# Editing a minibinder against a DUF4166 domain-containing protein

The target was a DUF4166 domain-containing protein from Actinomycetes, possibly a single domain of it, and the binder was a 93-residue minibinder. All structures and outcomes here were predicted by computation, not measured in an assay.

Target sequence: MADRKVIFAEGWDRACSLYALLREGGTIPEPEAGPSTVRLEQGERVLVETELGFGRHIGRNVTAPVRPQRKHGIGMLGIGPTVIIRALHNRRVRANNRRWARWAEEQATPRWQHLGIARTIMTDRRLLCDHNGWVIFGYPGVVELRPALQSWQFELHFTDTAPVRLVGAFGPWCSVALASLLYGPQGLTLPGFEVFANATGGSFPKPPPLPK

Starting design: MKMEAEDNEDHLTLDVELGPDVNSGKYVKLLDIDKKKGTLTLNKQIDNPYVPKFLKILKMMGPQNFYDSIEEGKEEHGMTVLEVLKAFLKAVD

A model of the two together, with the target as the first chain:
């Protein structure tokens, strides 16, 4: 396998080169045709396929003990909308569950979670991340790109879904590409890209810790 | 949005389809009751609109009463697991 430092050095150099190209009025280079297992829209172009650490701002799984055997009381009620509504609104049951409900709400509170490595396909229309199924992020839904180039990452924030965080050797390249795709030429003036405007060859940030 | 339920001696589960298009036919487990371990798990690590609804249901009635109500639906009323779960979702709407 290639040395991790070499892979990150290449990713940084590719980002610097893309930045310079786009600042001169160029376009994002188009690589080979897209993967056969991903159904693209007519005229949709793949710009990069890479692997990135995949994070979301979401809650944790909520767990509780349960016994598999029927309890008293429950067996006396029929199933139907009226019965279910009564069960949901039973005051004694809700009072007895307040500690569990508070604990469950704490677990469910959104926070940044690393979910693993995702095969990431960036097109001229959307970002697709494969982590136990494709998660698709259309560019019209993005309200903000937050690059953190020194940390090899970026976040995308959306109107209607949980934010995503992507980390890796191609994090900076994707940040440059996304800035252009989302905001046009002005995207390259966003805070954080100054490192590429003042870059000297061969210097790059320390790679991030390996994801678990 | 499609949902599938399974109920066997080891697990009672609800799976949801991830979406149309590139994810057609792919399912992820949203709810899992492991009968041997005696645990109920709600998957909060997917972005699915049924997750907050089931969290609300579990917060209101508690996990034990929730599980017991599913078994009552099956044993006393001839309902499938999926039918009971859909009735819960309708009740919190």
């Amino acid at each position: 396998m290639a040395d991790r430092k070499v892979i990150f050095a290449e990713g940084w150099d590719r980002a610097c080169s893309l930045y310079a190209l786009l600042r001169e009025g160029g376009t994002i280079p188009e690589p080979e045709a897209g993967p056969s297992t991903v159904r693209l829209e007519q005229g949709e172009r793949v710009l990069v396929e890479t692997e990135l650490g995949f994070g979301r701002h979401i809650g944790r799984n909520v767990t509780a003990p349960v016994r598999p055997q029927r309890k008293h009381g429950i067996g006396m009620l029929g199933i139907g909308p009226t019965v279910i509504i009564r069960a949901l609104h039973n005051r004694r049951v809700r009072a007895n569950n307040r500690r569990w409900a508070r604990w469950a709400e704490e677990q469910a509170t959104p926070r940044w979670q690393h979910l693993g490595i995702a095969r990431t396909i960036m097109t001229d229309r959307r970002l697709l991340c494969d982590h136990n199924g494709w998660v698709i992020f259309g560019y019209p839904g993005v309200v903000e790109l937050r690059p953190a180039l020194q940390s090899w990452q970026f976040e995308l924030h959306f109107t209607d879904t949980a934010p995503v965080r992507l980390v890796g050797a191609f994090g900076p390249w994707c940040s440059v590409a996304l800035a252009s795709l989302l905001y046009g030429p002005q995207g390259l003036t966003l805070p954080g890209f100054e490192v590429f405007a003042n870059a000297t060859g061969g210097s790059f940030p320390k790679p991030p810790p390996l994801p678990k | 949005m499609k949902m599938e339920a399974e109920d066997n001696e080891d697990h009672l589960t609800l799976d949801v389809e991830l979406g149309p298009d590139v994810n057609s036919g792919k399912y992820v487990k949203l709810l899992d009751i492991d009968k041997k371990k005696g645990t109920l798990t709600l998957n909060k690590q997917i972005d699915n609109p049924y997750v907050p609804k089931f969290l609300k249901i579990l917060k209101m009635m508690g996990p034990q009463n929730f599980y017991d109500s599913i078994e009552e639906g099956k044993e006393e009323h001839g309902m499938t697991v999926l039918e009971v779960l859909k009735a819960f979702l309708k009740a919190v709407d």

The binder's fourth strand lay alongside the target, with G38, L40 and L42 hydrogen bonding, backbone to backbone, to target V66, A64 and V62. Its first helix rested against target L88, W100 and A101, and its second followed the target loop beyond V66. Binder loops around positions 22 and 45 reached target W134 and R56, respectively.

## Variant 1

K44->P and I46->E raised predicted affinity above that of the starting design. Binder I46 had made no lasting contact, whereas E46 formed a salt bridge with target R56 and a hydrogen bond to target T161. In the same loop, P44 stayed against target G59, R60 and A108 but lost the contacts with N61. Charge pairing plausibly helped, as might a stiffer loop, though the edits were not separated. Both entered the working design.

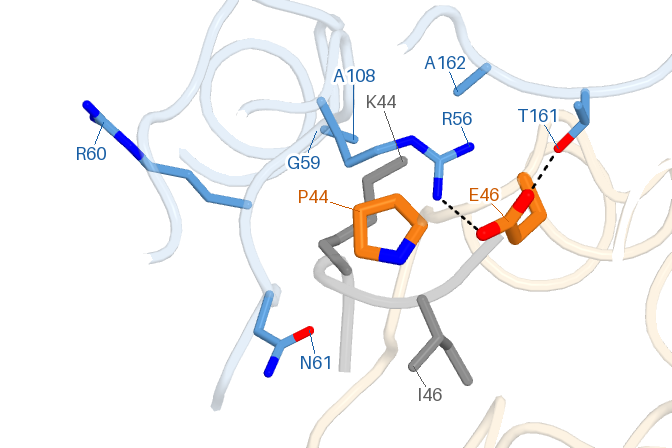
K44->P and I46->E near target R56, R60, A108 and T161, with old side chains gray, new ones orange and target residues blue. The close-ups each come from a single predicted structure, whose polar contacts are dashed; some don't hold up in repeat predictions, and the text doesn't count them.

## Variant 2

With L42->F, E76->V and M79->I, the prediction was about level with the working design, which stayed unchanged. Binder F42 kept the strand's backbone bond to target V62 and added side-chain packing there. Binder I79 reached target I79, while V76 lost the glutamate's contact with target H72. The extra hydrophobic contact brought no net benefit.

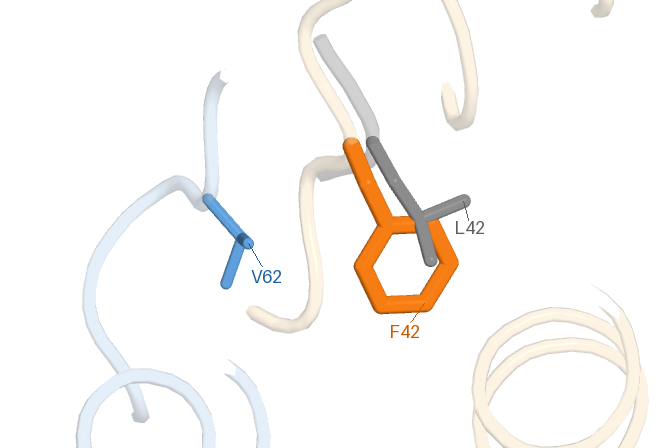
L42->F beside target V62.

## Variant 3

N23->G and L40->H scored far below the working design and were dropped. The binder could not be placed reliably, so no new contacts could be read. Binder N23 had only grazed target W134 to I136, while L40 had paired with target A64 and leaned on V66. A polar histidine may suit that greasy site poorly, and glycine may have loosened the loop.

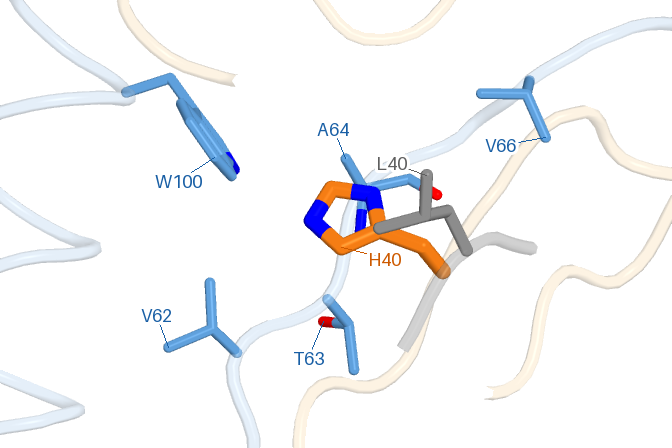
L40->H laid onto the working design's pose, near target V62, A64, V66 and W100.

## Variant 4

Predicted affinity was much lower with L42->Q, P63->K and A91->V, and none was kept. The model found no dependable binding arrangement. Binder L42 had belonged to the paired strand, P63 had nestled against target A64 and W100, and A91 had lacked a steady partner. Putting polar or charged groups at the first two, largely nonpolar sites was a plausible cause.

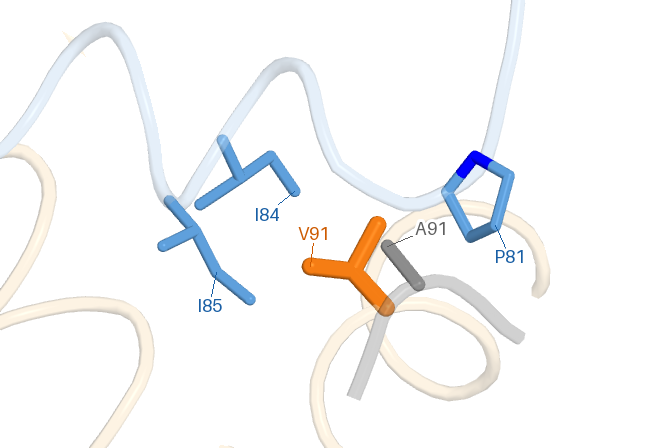
A91->V laid onto the working design's pose, near target P81, I84 and I85.

## Variant 5

L40->V, L55->F and M61->A came out behind in the prediction and were set aside. Binder V40 preserved the strand pairing, and F55 touched target V62 and A104 in place of A104 and E105. Binder M61 had rested on target L88, but alanine only brushed V93. Losing that hydrophobic cover may have contributed.

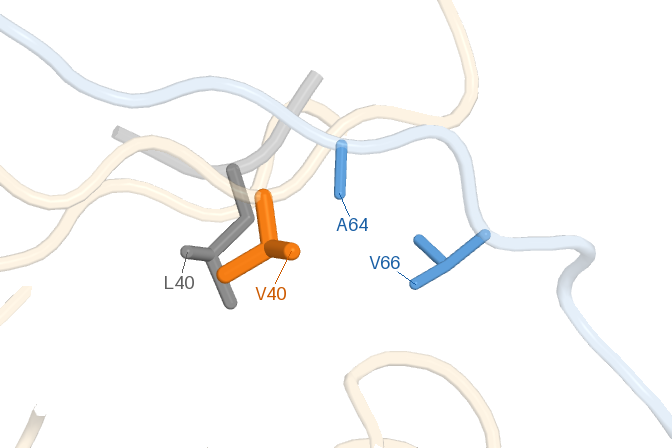
L40->V beside target A64 and V66.

## Variant 6

E46->V and V84->Y fell far behind in the prediction, leaving the working design as it was. Valine at binder position 46 could provide neither the salt bridge to target R56 nor the hydrogen bond to T161. Binder Y84, replacing a residue with no steady contact, scarcely reached target G78. Binder L58 and K59 also lost their backbone bonds to target N97, so the damage may have extended beyond the missing charge.

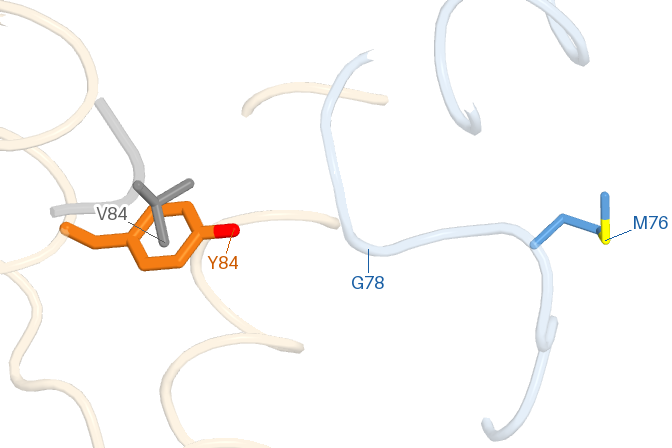
V84->Y near target M76 and G78.

## Variant 7

M60->I and Q64->D lowered predicted affinity and were not carried forward. The edited sites explained little: binder I60 kept target L88 and added A87, and D64 bonded to the target R67 backbone as glutamine had. However, binder L58 and K59 again lost their bonds to target N97, suggesting that the first helix sat less well.

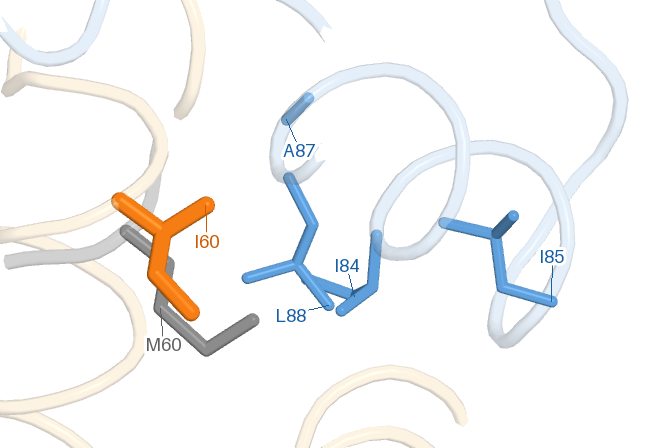
M60->I near target I84, A87 and L88.

## Variant 8

S69->E and E72->D left the prediction essentially unchanged, and neither was adopted. Where binder S69 had no stable contact, glutamate hydrogen bonded to the backbone of target I74, G75 and M76. Binder D72 sat more closely against target H72, while binder F88 traded target I84 for L77. New bonds to this glycine-rich, probably flexible loop may have been offset by the cost of ordering it.

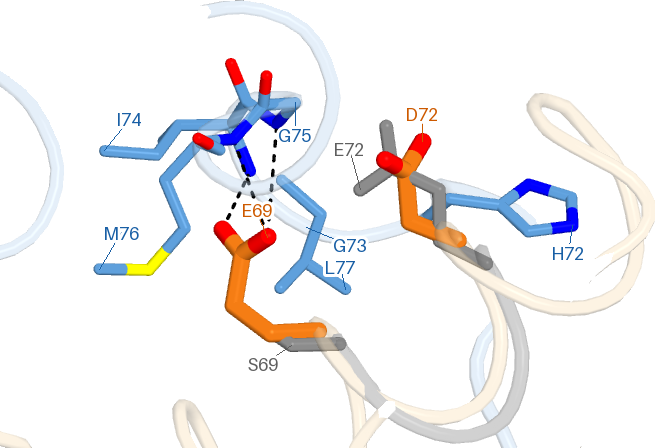
S69->E and E72->D beside the target loop from H72 to L77.

## Variant 9

D21->W, D47->N and G73->L scored above the working design. Binder D21 had bonded to the target D160 backbone, but with the two negative charges close together. Tryptophan removed that repulsion, lay against target P140, G141 and D160, and paired its backbone with G138. Nearby, binder N23 gained a backbone pairing with target I136.

Binder N47 turned a marginal contact into packing with target T161 and A162 and a bond to the T161 backbone. Binder L73 covered hydrophobic target V83 and I84, which glycine had not engaged. Any of these could have helped, and all three edits joined the working design.

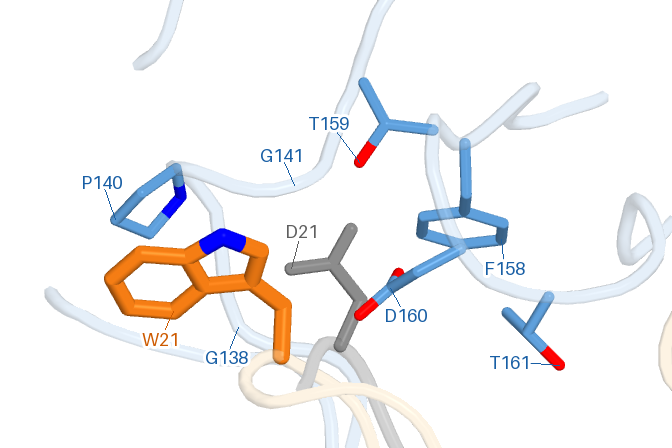
D21->W among target G138, P140, G141 and D160.

## Variant 10

The prediction put W21->L, L40->F and L55->K behind, so they were discarded. Binder L21 still touched target P140 and G141 but lost the G138 pairing, and binder N23 lost its bonds to target W134 and I136. Binder F40 kept leucine's contacts, while K55 gave up the packing against target A104 and E105. The loop may need a broad ring at 21, though the change at 55 could also have been costly.

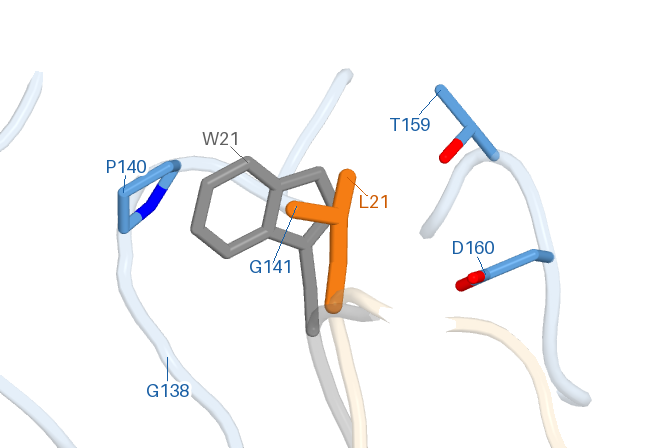
W21->L near target G138, P140, G141 and D160.

## Variant 11

N43->R and K59->G scored about the same as the working design and were not kept. Binder R43 made firmer contact with target N61. Binder G59 retained the backbone bond to target N97 but lost lysine's packing with A101 and salt bridge to E105. That salt bridge looked dispensable, unless other gains compensated.

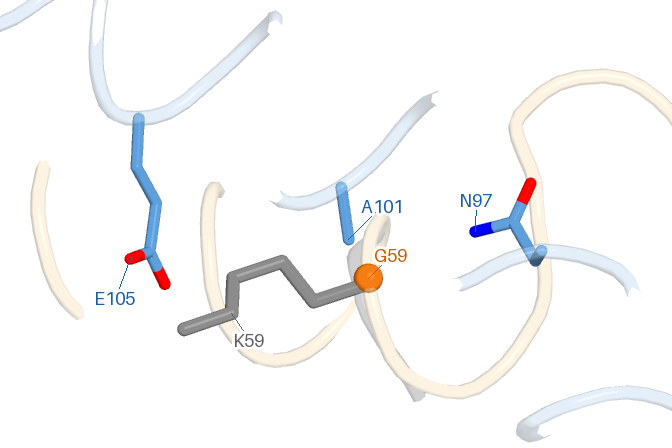
K59->G near target N97, A101 and E105.

## Variant 12

W21->F, Y67->F and V92->I made no clear difference to predicted affinity, and the working design stood. Binder F21 reproduced tryptophan's contacts, including the target G138 pairing that leucine had lost. Binder F67 still lay along target V66 to P68, and I92 still met target L88. The tryptophan's ring nitrogen and the tyrosine's hydroxyl therefore seemed unnecessary.

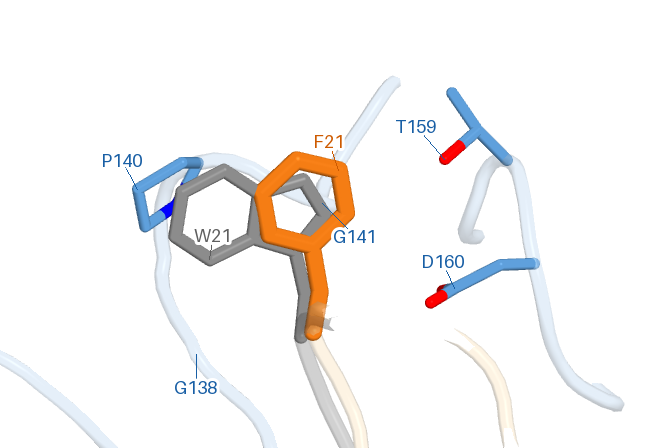
W21->F near target G138, P140, G141 and D160.

## Variant 13

N43->A, I57->L and L58->R sharply lowered predicted affinity and were rejected. No trustworthy complex emerged. Binder N43 had hardly touched target N61, whereas I57 had met target L88, and L58 had rested against W100 while bonding to N97. Arginine in that hydrophobic position seemed the likeliest cause, although it was not tried alone.

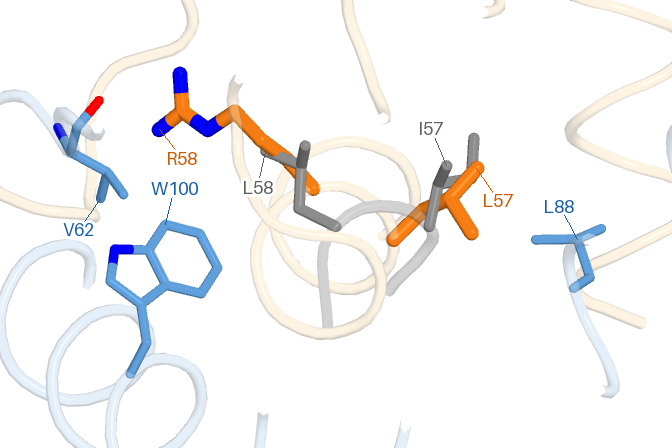
L58->R and I57->L laid onto the working design's pose, near target V62, L88 and W100.

## Variant 14

V22->S, K59->Y and Q64->K tied, roughly, with the working design and were left out. Binder S22 kept valine's contact with target T161 and added hydrogen bonds to G138 and D160. Binder Y59 exchanged the salt bridge to target E105 for packing with R94 and R98, keeping its backbone bond to N97. Binder K64 lost the bond to target R67 and brought a like charge near it. Gains and losses may have cancelled.

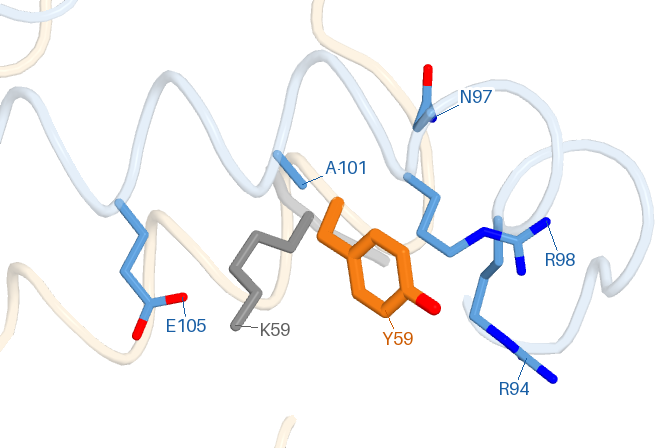
K59->Y among target R94, N97, R98, A101 and E105.

## Variant 15

Predicted affinity was lower with E46->N and G62->H, so neither was retained. Shorter and uncharged, binder N46 lost the salt bridge to target R56 and the hydrogen bond to T161. Binder H62, like the glycine before it, only skimmed the target near N97. The missing glutamate was the more visible explanation.

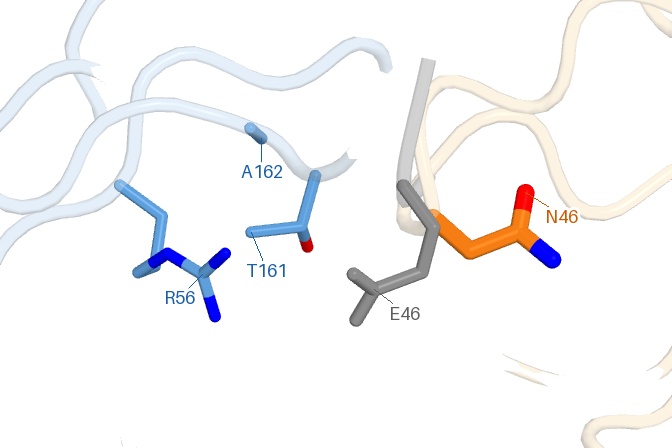
E46->N near target R56, T161 and A162.

## Variant 16

N23->Q, E46->Q and M61->F scored below the working design and were dropped. Binder Q23 lost the bonds to target W134 and I136, and F61 moved from target A87 and L88 to H89. Binder Q46 had glutamate's length but no charge, and held neither target R56 nor T161. Every replacement of E46 had lost these contacts and come out behind, though always alongside other edits.

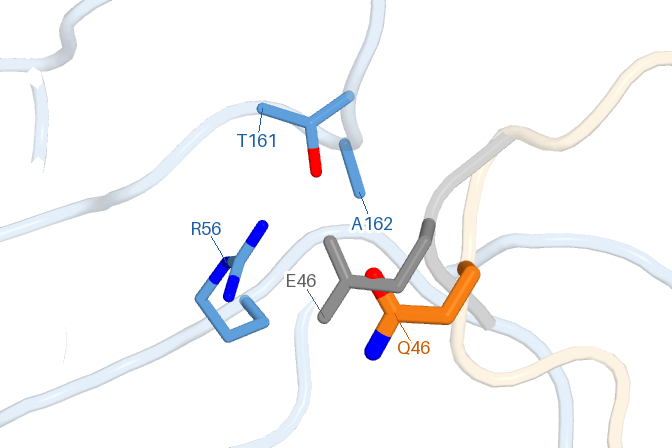
E46->Q near target R56, T161 and A162.

## The best design and what the target wants

Variant 9 was the best overall, carrying D21->W, K44->P, I46->E, D47->N and G73->L. It scored far above the starting design, with a confidently predicted interface.

Final design: MKMEAEDNEDHLTLDVELGPWVNSGKYVKLLDIDKKKGTLTLNPQENNPYVPKFLKILKMMGPQNFYDSIEELKEEHGMTVLEVLKAFLKAVD

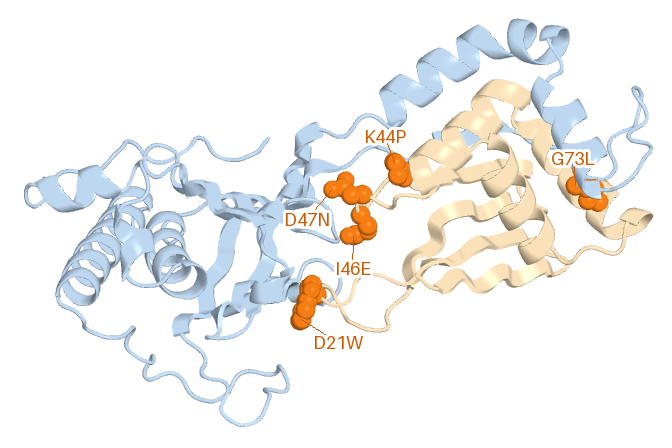
The whole final complex, with the target pale blue, the binder pale orange and side chains that differ from the start as orange spheres.

The predictions favored a binder strand, residues 38 to 42, paired with target V62 to V66, with leucine at 40 and leucine or phenylalanine at 42. In the binder's loops, they favored glutamate at 46 facing target R56, an aromatic ring at 21 against target P140 and G141, and asparagine at 23 bonding to the target backbone. Binder P44 and N47 belonged to improved variants, though their separate contributions were unknown.

The target's helical face appeared to want nonpolar partners: binder L55 at A104, L58 and P63 at W100, M60 and M61 at L88, and L73 at V83 and I84. Binder position 59 tolerated very different side chains, and phenylalanine served at 67.

The predictions argued against removing the charge at binder 46, placing an acid at 21 beside target D160, or putting polar or charged side chains at 40, 42, 58 or 63. Because edits always came in groups, each of these preferences remains an inference.